Researcher: A tyrosine stands out among the mostly charged helical residues of this site, on an HPt domain-containing protein from unclassified Lachnospiraceae. The binder is a nanobody, numbered sequentially along its chain.

Target: MDADQKKMLEEKGFDVDGTMKRFLNNETLYLKCLRKFLDDSSFDKLKAAYQSGNCKEAFEGAHTMKGFVSNLGINEIYHLLIPMVEKLRVQDLNLDAEMNQLETLYRETYKVIEEL

Starting nanobody: QVQLQESGGGSVQAGGSLKLSCAASGRTLSLRRMGWFRQAPGQDREFVATIRLFDKTYYADSVKGRFTISRDNAKNTGYLQMNSLKPEDTAVYYCAASLIASRGDGDGFDYWGQGTQVTVSS

Backbone model:
């Protein structure tokens, strides 16, 4: 990972240094795992389930996405998902603003990772 | 698990336009990539255009500026608007799709339609 790539990720709120420590400073493995974000379906599952009012499936999608983005150091998404997961856990579906914010962050993050 | 159905093919005079559609069924999640390929008689199948998630597009040089790929994720449908058609564009056009974005385009399409004929007369 070159300095420009690191700067791009940090500008989007990624915890690059802390995450690299967890990956034992294996940059190649970290970049490879970041590219798996492009194929992850947890956001798609969350969005579809939320739109249909299926709280259980929305919770499962949000919880999976939270774990995945935490491991990758995608902290803006992670921090948004924390309260969303807790609302879904108690069957609170009043999340329209949070879902809109999450979709925006997801699109922006997707574009950054796709360019690596 | 994904079925693709092309429509919108037919015959047109040179300089005319056609719009192809590709309806995807059997899946409710967003496809990561959709694409169009074509094959003229006696030739290898060739890349025409691809559209990735969030509308990132790529075109073959031979169609750039004349063709426009797009998609409607709510309908699970891709489109190819073909303008300024030439006799050289005569081919069977195939829709393709993938659930995976992380592979290169050359490795990368898991699902294919049966094809639709486009014929451009002089």
């Amino acid at each position: 990972m070159d300095a420009d790539q690191k700067k791009m990720l940090e500008e989007k709120g990624f915890d690059v240094d802390g995450t690299m420590k967890r990956f034992l400073n294996n940059e190649t493995l970290y970049l490879k795992c970041l590219r798996k974000f492009l194929d992850d379906s947890s956001f798609d599952k969350l969005k579809a389930a939320y739109q249909s009012g299926n709280c259980k499936e929305a919770f499962e999608g949000a919880h999976t996405m939270k774990g995945f983005v935490s491991n990758l150091g995608i902290n803006e998404i992670y921090h948004l998902l924390i309260p969303m997961v807790e609302k879904l856990r108690v069957q609170d579906l009043n999340l329209d603003a949070e879902m809109n914010q999450l979709e925006t962050l997801y699109r922006e993050t997707y574009k950054v990772i796709e360019e690596l | 698990q994904v079925q693709l159905q092309e429509s919108g093919g037919g015959s047109v005079q040179a300089g005319g336009s056609l719009k192809l559609s590709c309806a995807a069924s059997g899946r409710t999640l967003s496809l990561r990539r959709m694409g169009w390929f074509r094959q003229a008689p006696g030739q290898d199948r060739e890349f025409v255009a691809t559209i990735r998630l969030f509308d990132k597009t790529y075109y073959a040089d031979s169609v750039k500026g004349r063709f426009t790929i797009s998609r409607d994720n709510a309908k699970n449908t891709g489109y190819l608007q073909m303008n300024s058609l030439k006799p050289e564009d005569t081919a069977v056009y195939y829709c393709a799709a993938s659930l995976i974005a992380s592979r290169g385009d050359g490795d990368g399409f898991d699902y294919w339609g049966q094809g639709t004929q486009v014929t451009v007369s002089s």

How do they meet?

Modeller: That tyrosine, the target's Y110, lies against the binder's CDR2, while CDR1 reaches the target's D44 and CDR3 its D39. All structures and outcomes here come from computation, not experiment. Each variant is compared with the parent sequence, the best design up to that point.

Researcher: What does L29N do in the binder's CDR1?

Modeller: It is predicted to destabilize the complex severely. L29 rests against the target's D44, and with asparagine the binder has no reliable placement. A shorter, polar side chain may be a poor substitute for that nonpolar surface.

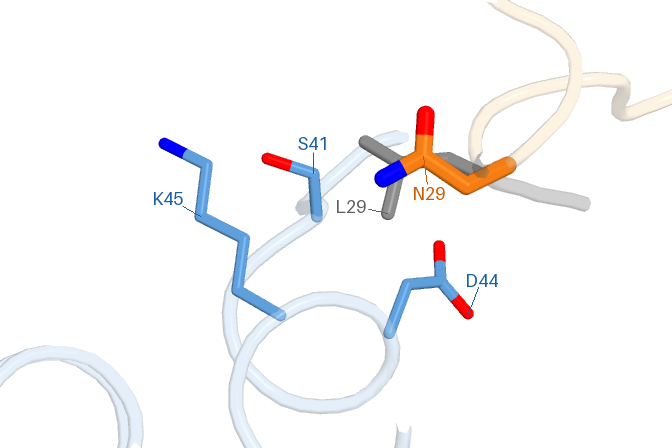
L29N near the target's S41, D44 and K45, with the old side chain gray, the new one orange and target residues blue. Dashes in these pictures mark polar contacts in a single prediction; the text goes by what most predictions agree on, which may be fewer bonds.

Researcher: And I100T in CDR3?

Modeller: A predicted gain, so it enters the parent sequence. Threonine lies against the target's D39 as isoleucine does, and the binder's R103 gains a salt bridge to D39. A smaller, more polar neighbour plausibly suits that carboxylate.

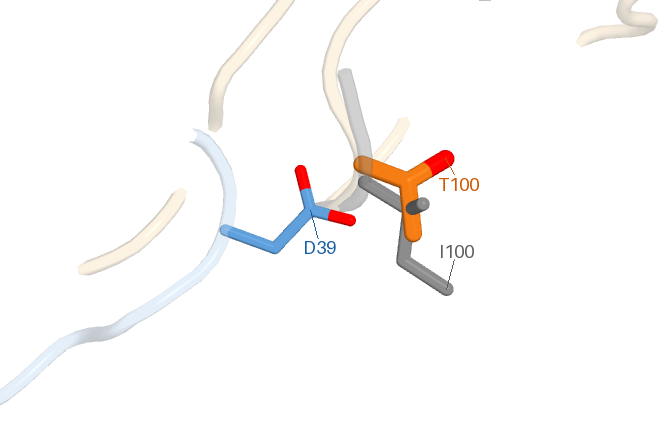
I100T beside the target's D39.

Researcher: What about F54R in CDR2?

Modeller: The predicted loss is large. The phenyl ring sits against the target's Y106, R107 and Y110, whereas the arginine variant has no dependable pose. It gives up aromatic packing and would bring positive charge near R107, probably both unfavorable.

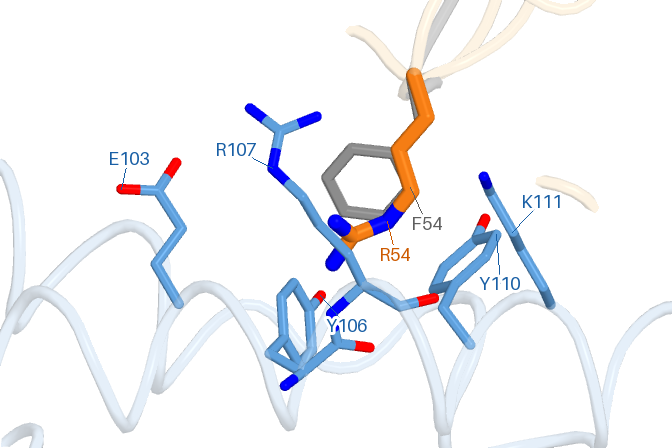
F54R overlaid on the parent pose, near the target's Y106, R107 and Y110.

Researcher: How does R32K fare in CDR1?

Modeller: It is predicted to be very harmful. Lysine keeps arginine's salt bridge to the target's D44 and its hydrogen bonds to the L38 and D40 backbone, and adds contact with D39, but loses a hydrogen bond to Y106. Charge alone seems insufficient; arginine's broad guanidinium can reach more partners at once.

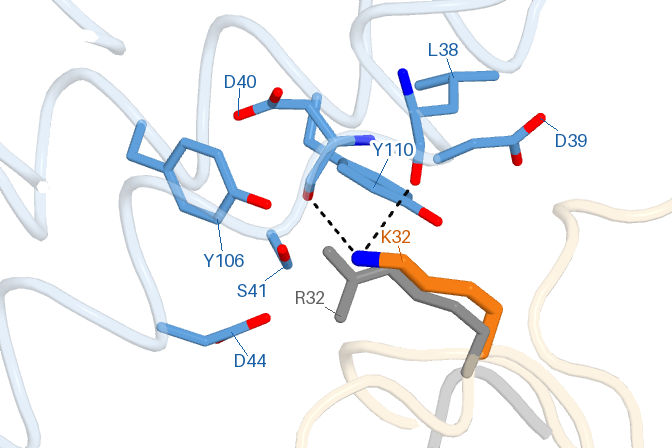
R32K among the target's L38, D40, D44 and Y106.

Researcher: Suppose L29V and S30D come together in CDR1?

Modeller: The pair is expected to hurt badly. In the parent, L29 leans on the target's D44 and S30 grazes S41 and D44; the variant cannot be placed with confidence. Valine may be too short, or aspartate may repel D44, but their effects cannot be separated.

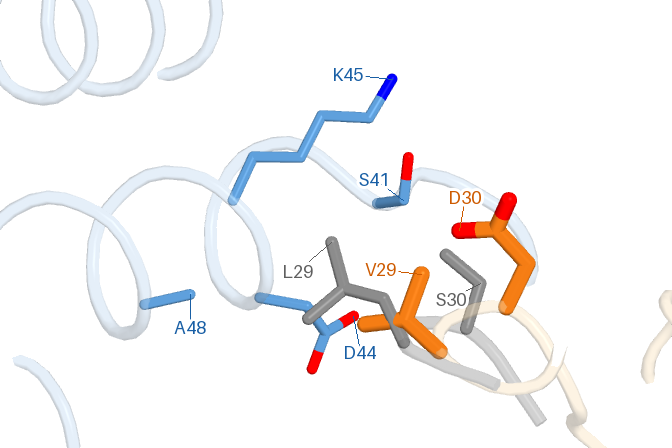
L29V and S30D near the target's S41 and D44.

Researcher: What happens with F54S?

Modeller: A predicted loss. Serine touches the target's K111 and hydrogen-bonds to E114, and the binder's R52 also packs against E114, but the ring's contacts with Y106, R107 and Y110 vanish. So do the salt bridges from the binder's K56 to E115 and R103 to D39. The new contacts apparently cannot replace the ring.

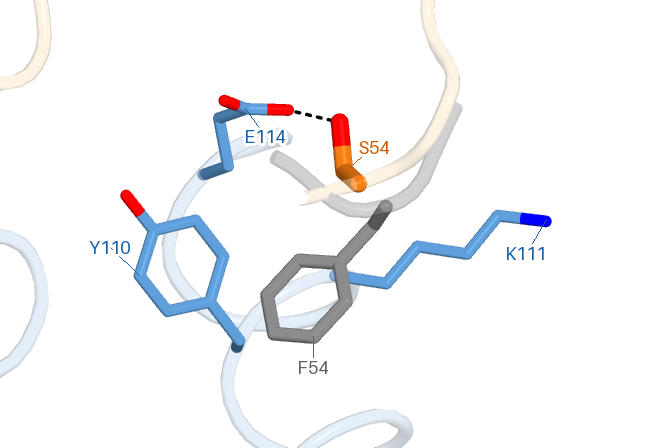
F54S with the target's Y110, K111 and E114.

Researcher: And A101R in CDR3?

Modeller: It is predicted to destabilize the complex greatly. Alanine nestles against the target's L38 while its backbone hydrogen-bonds to D39. Arginine leaves the pose uncertain, perhaps because such a close approach has no room for a long side chain.

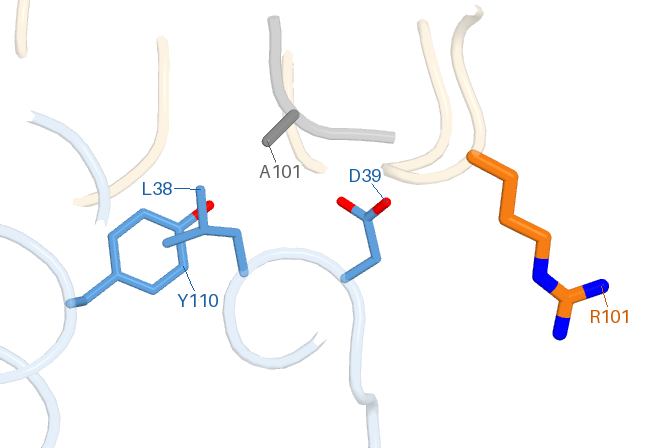
A101R overlaid on the parent pose, beside the target's L38 and D39.

Researcher: What does R52S do in CDR2?

Modeller: It is predicted to stabilize the complex strongly and joins I100T in the parent sequence. A salt bridge to the target's E114 becomes a hydrogen bond. The binder's F54 gains contact with K111 and its K56 with E114, although R103 loses its bridge to D39. The small serine may let CDR2 settle closer.

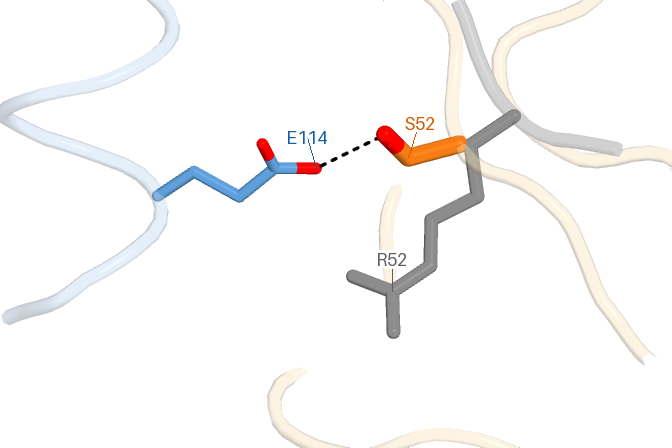
R52S beside the target's E114.

Researcher: How about D105T in CDR3?

Modeller: It is predicted to be harmless, with no real gain, so the parent stays. Neither residue makes lasting contact with the target.

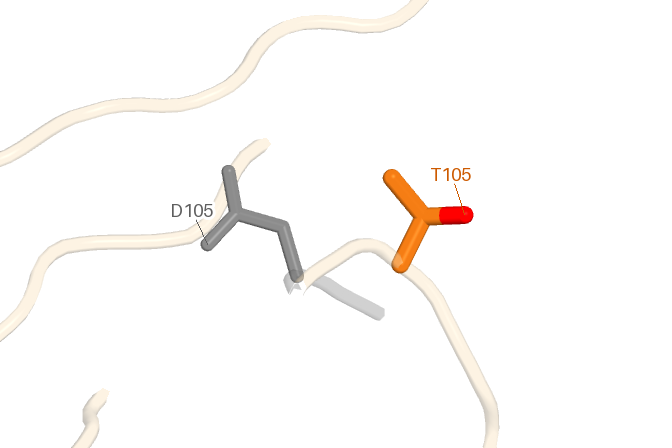
D105T, with no target residue close enough to draw.

Researcher: And S52L?

Modeller: It is expected to hurt. Leucine presses against the target's E114 but cannot make serine's hydrogen bond, and the binder loses contacts from L29 to D44 and K56 to E114. Since serine also beats arginine, this position seems to prefer something small and polar.

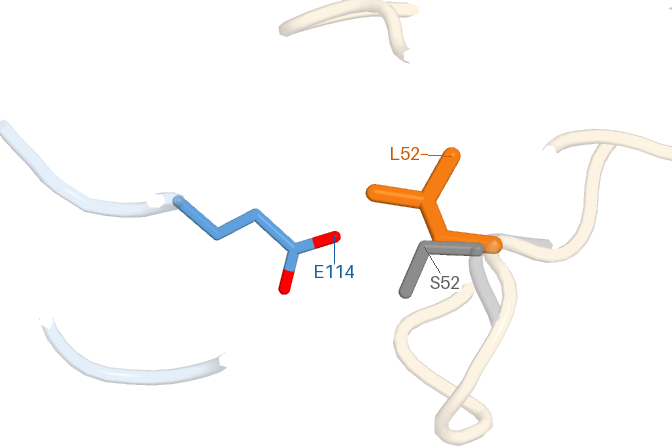
S52L beside the target's E114.

Researcher: What comes of R103W in CDR3?

Modeller: A predicted loss. Arginine lies against the target's R35 despite their like charges, while tryptophan finds no consistent partner. That contact may be worth more than relief from the repulsion.

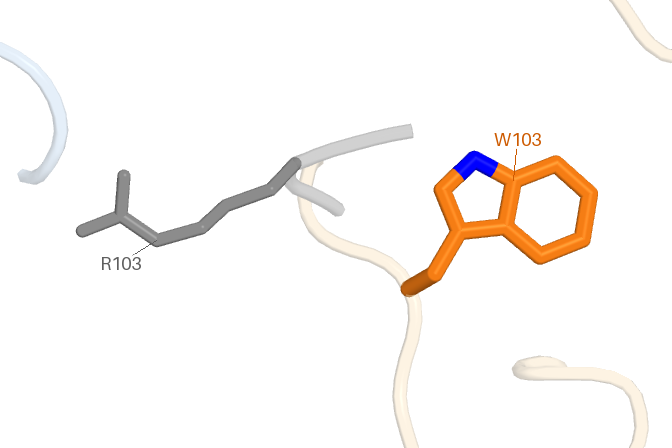
R103W, with no target residue close enough to draw.

Researcher: What about S30R in CDR1?

Modeller: It is predicted to be harmful. Both side chains merely brush the target's D44, and arginine forms no salt bridge with it. The contacts do not explain the loss.

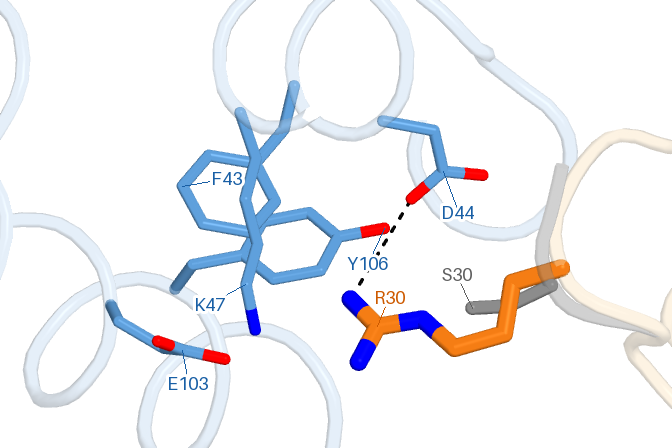
S30R near the target's F43, D44 and K47.

Researcher: And S30G together with R32Q?

Modeller: Together they bring a large predicted loss, with no trustworthy pose. S30 only skims the target's D44, but R32 bonds to L38, D40, D44 and Y106 and lies against Y110. Glutamine cannot keep the salt bridge, making it the likelier cause, though glycine might also loosen the loop.

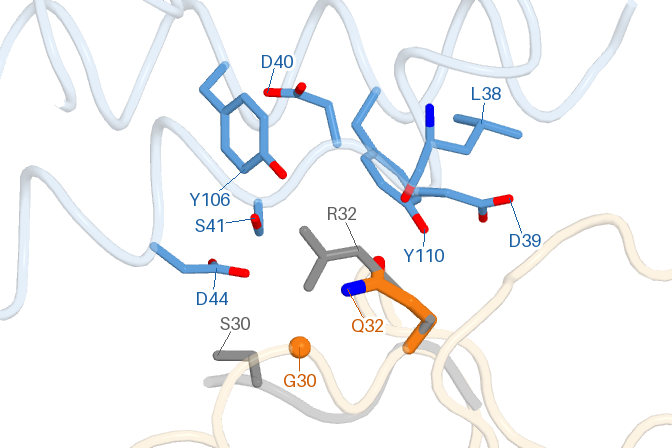
S30G and R32Q overlaid on the parent pose, near the target's L38, D40, D44 and Y106.

Researcher: How does F54P fare?

Modeller: It is expected to hurt severely. The phenyl ring now spans the target's Y106, R107, Y110 and K111, and with proline no clear pose emerges. Like arginine and serine, proline lacks an aromatic face, and it may also distort CDR2.

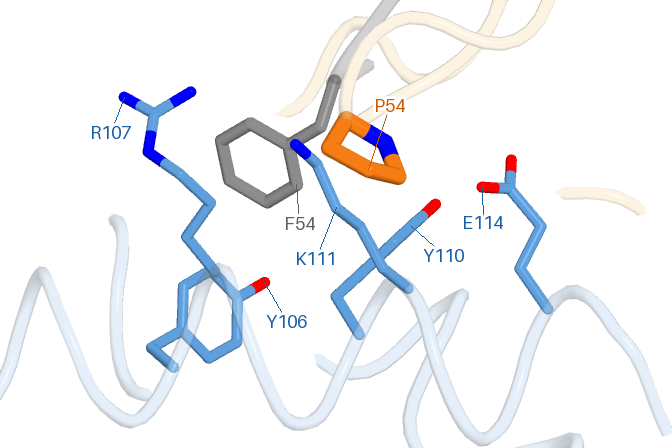
F54P overlaid on the parent pose, near the target's Y106, R107, Y110 and K111.

Researcher: What does L53V do in CDR2?

Modeller: It is predicted to be very harmful. Leucine rests on the target's Y110, while the valine variant has no settled position. Valine is also hydrophobic, but shorter and branched nearer the backbone, so reach and shape probably matter.

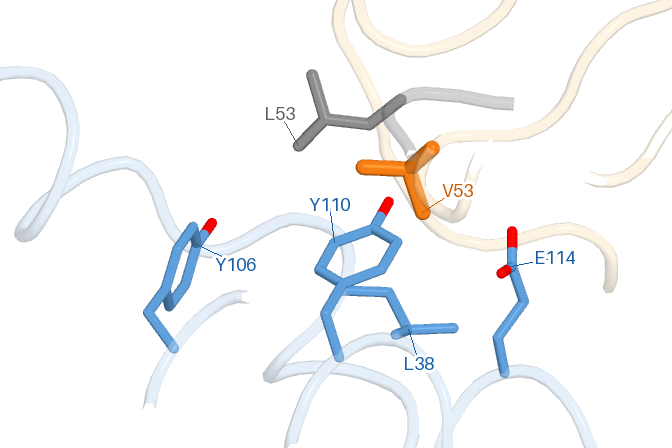
L53V overlaid on the parent pose, near the target's Y106 and Y110.

Researcher: And L29P in CDR1 with L99Y in CDR3?

Modeller: The pair is predicted to be helpful and is carried forward. Proline keeps leucine's contact with the target's D44 and adds S41. The binder's T28 now meets D44 and the S30 backbone hydrogen-bonds to it, while R32 loses contact with Y110. Y99 just reaches the target's D39, where leucine has no stable contact. Proline may shape CDR1 favorably, but neither replacement can take the credit alone.

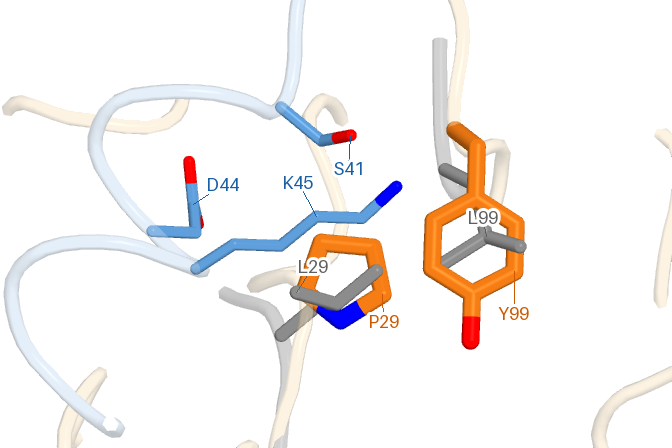
L29P and L99Y, with the target's S41, D44 and K45.

Researcher: Which design comes out best overall?

Modeller: That one, combining L29P, R52S, L99Y and I100T. It has a confidently modelled interface and a large predicted gain over the start.

Its sequence: QVQLQESGGGSVQAGGSLKLSCAASGRTPSLRRMGWFRQAPGQDREFVATISLFDKTYYADSVKGRFTISRDNAKNTGYLQMNSLKPEDTAVYYCAASYTASRGDGDGFDYWGQGTQVTVSS

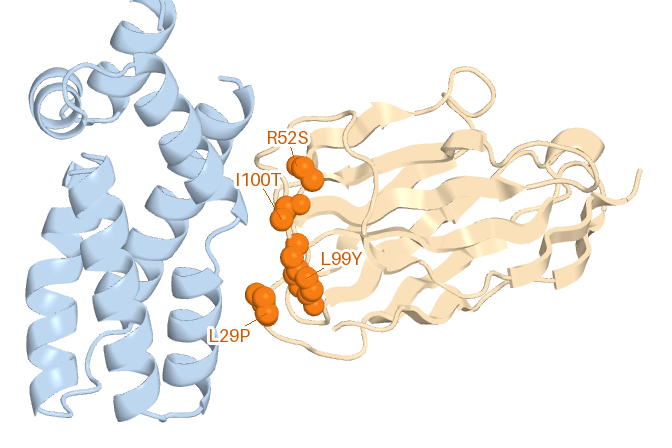
The final complex, with the target pale blue, the binder pale orange and the changed side chains as orange spheres.

Researcher: What does this target want from a binder?

Modeller: The predictions favor arginine at binder position 32, linking the target's D44, Y106 and nearby backbone, with leucine at 53 and phenylalanine at 54 covering the patch around Y110. They favor a small hydrogen-bonding residue at 52, facing E114, while K56 pairs with E115. In CDR3, they favor threonine at 100 and a compact alanine at 101, whose backbone joins S102 in bonding to the target's R35 and D39, and arginine over tryptophan at 103. Proline at 29 is favored in company with tyrosine at 99.

They disfavor asparagine at 29, long side chains at 30, 52 or 101, and losing the ring at 54. Even conservative replacements at 32 and 53 are expected to hurt, so fit appears to matter more than simply matching charge or hydrophobicity.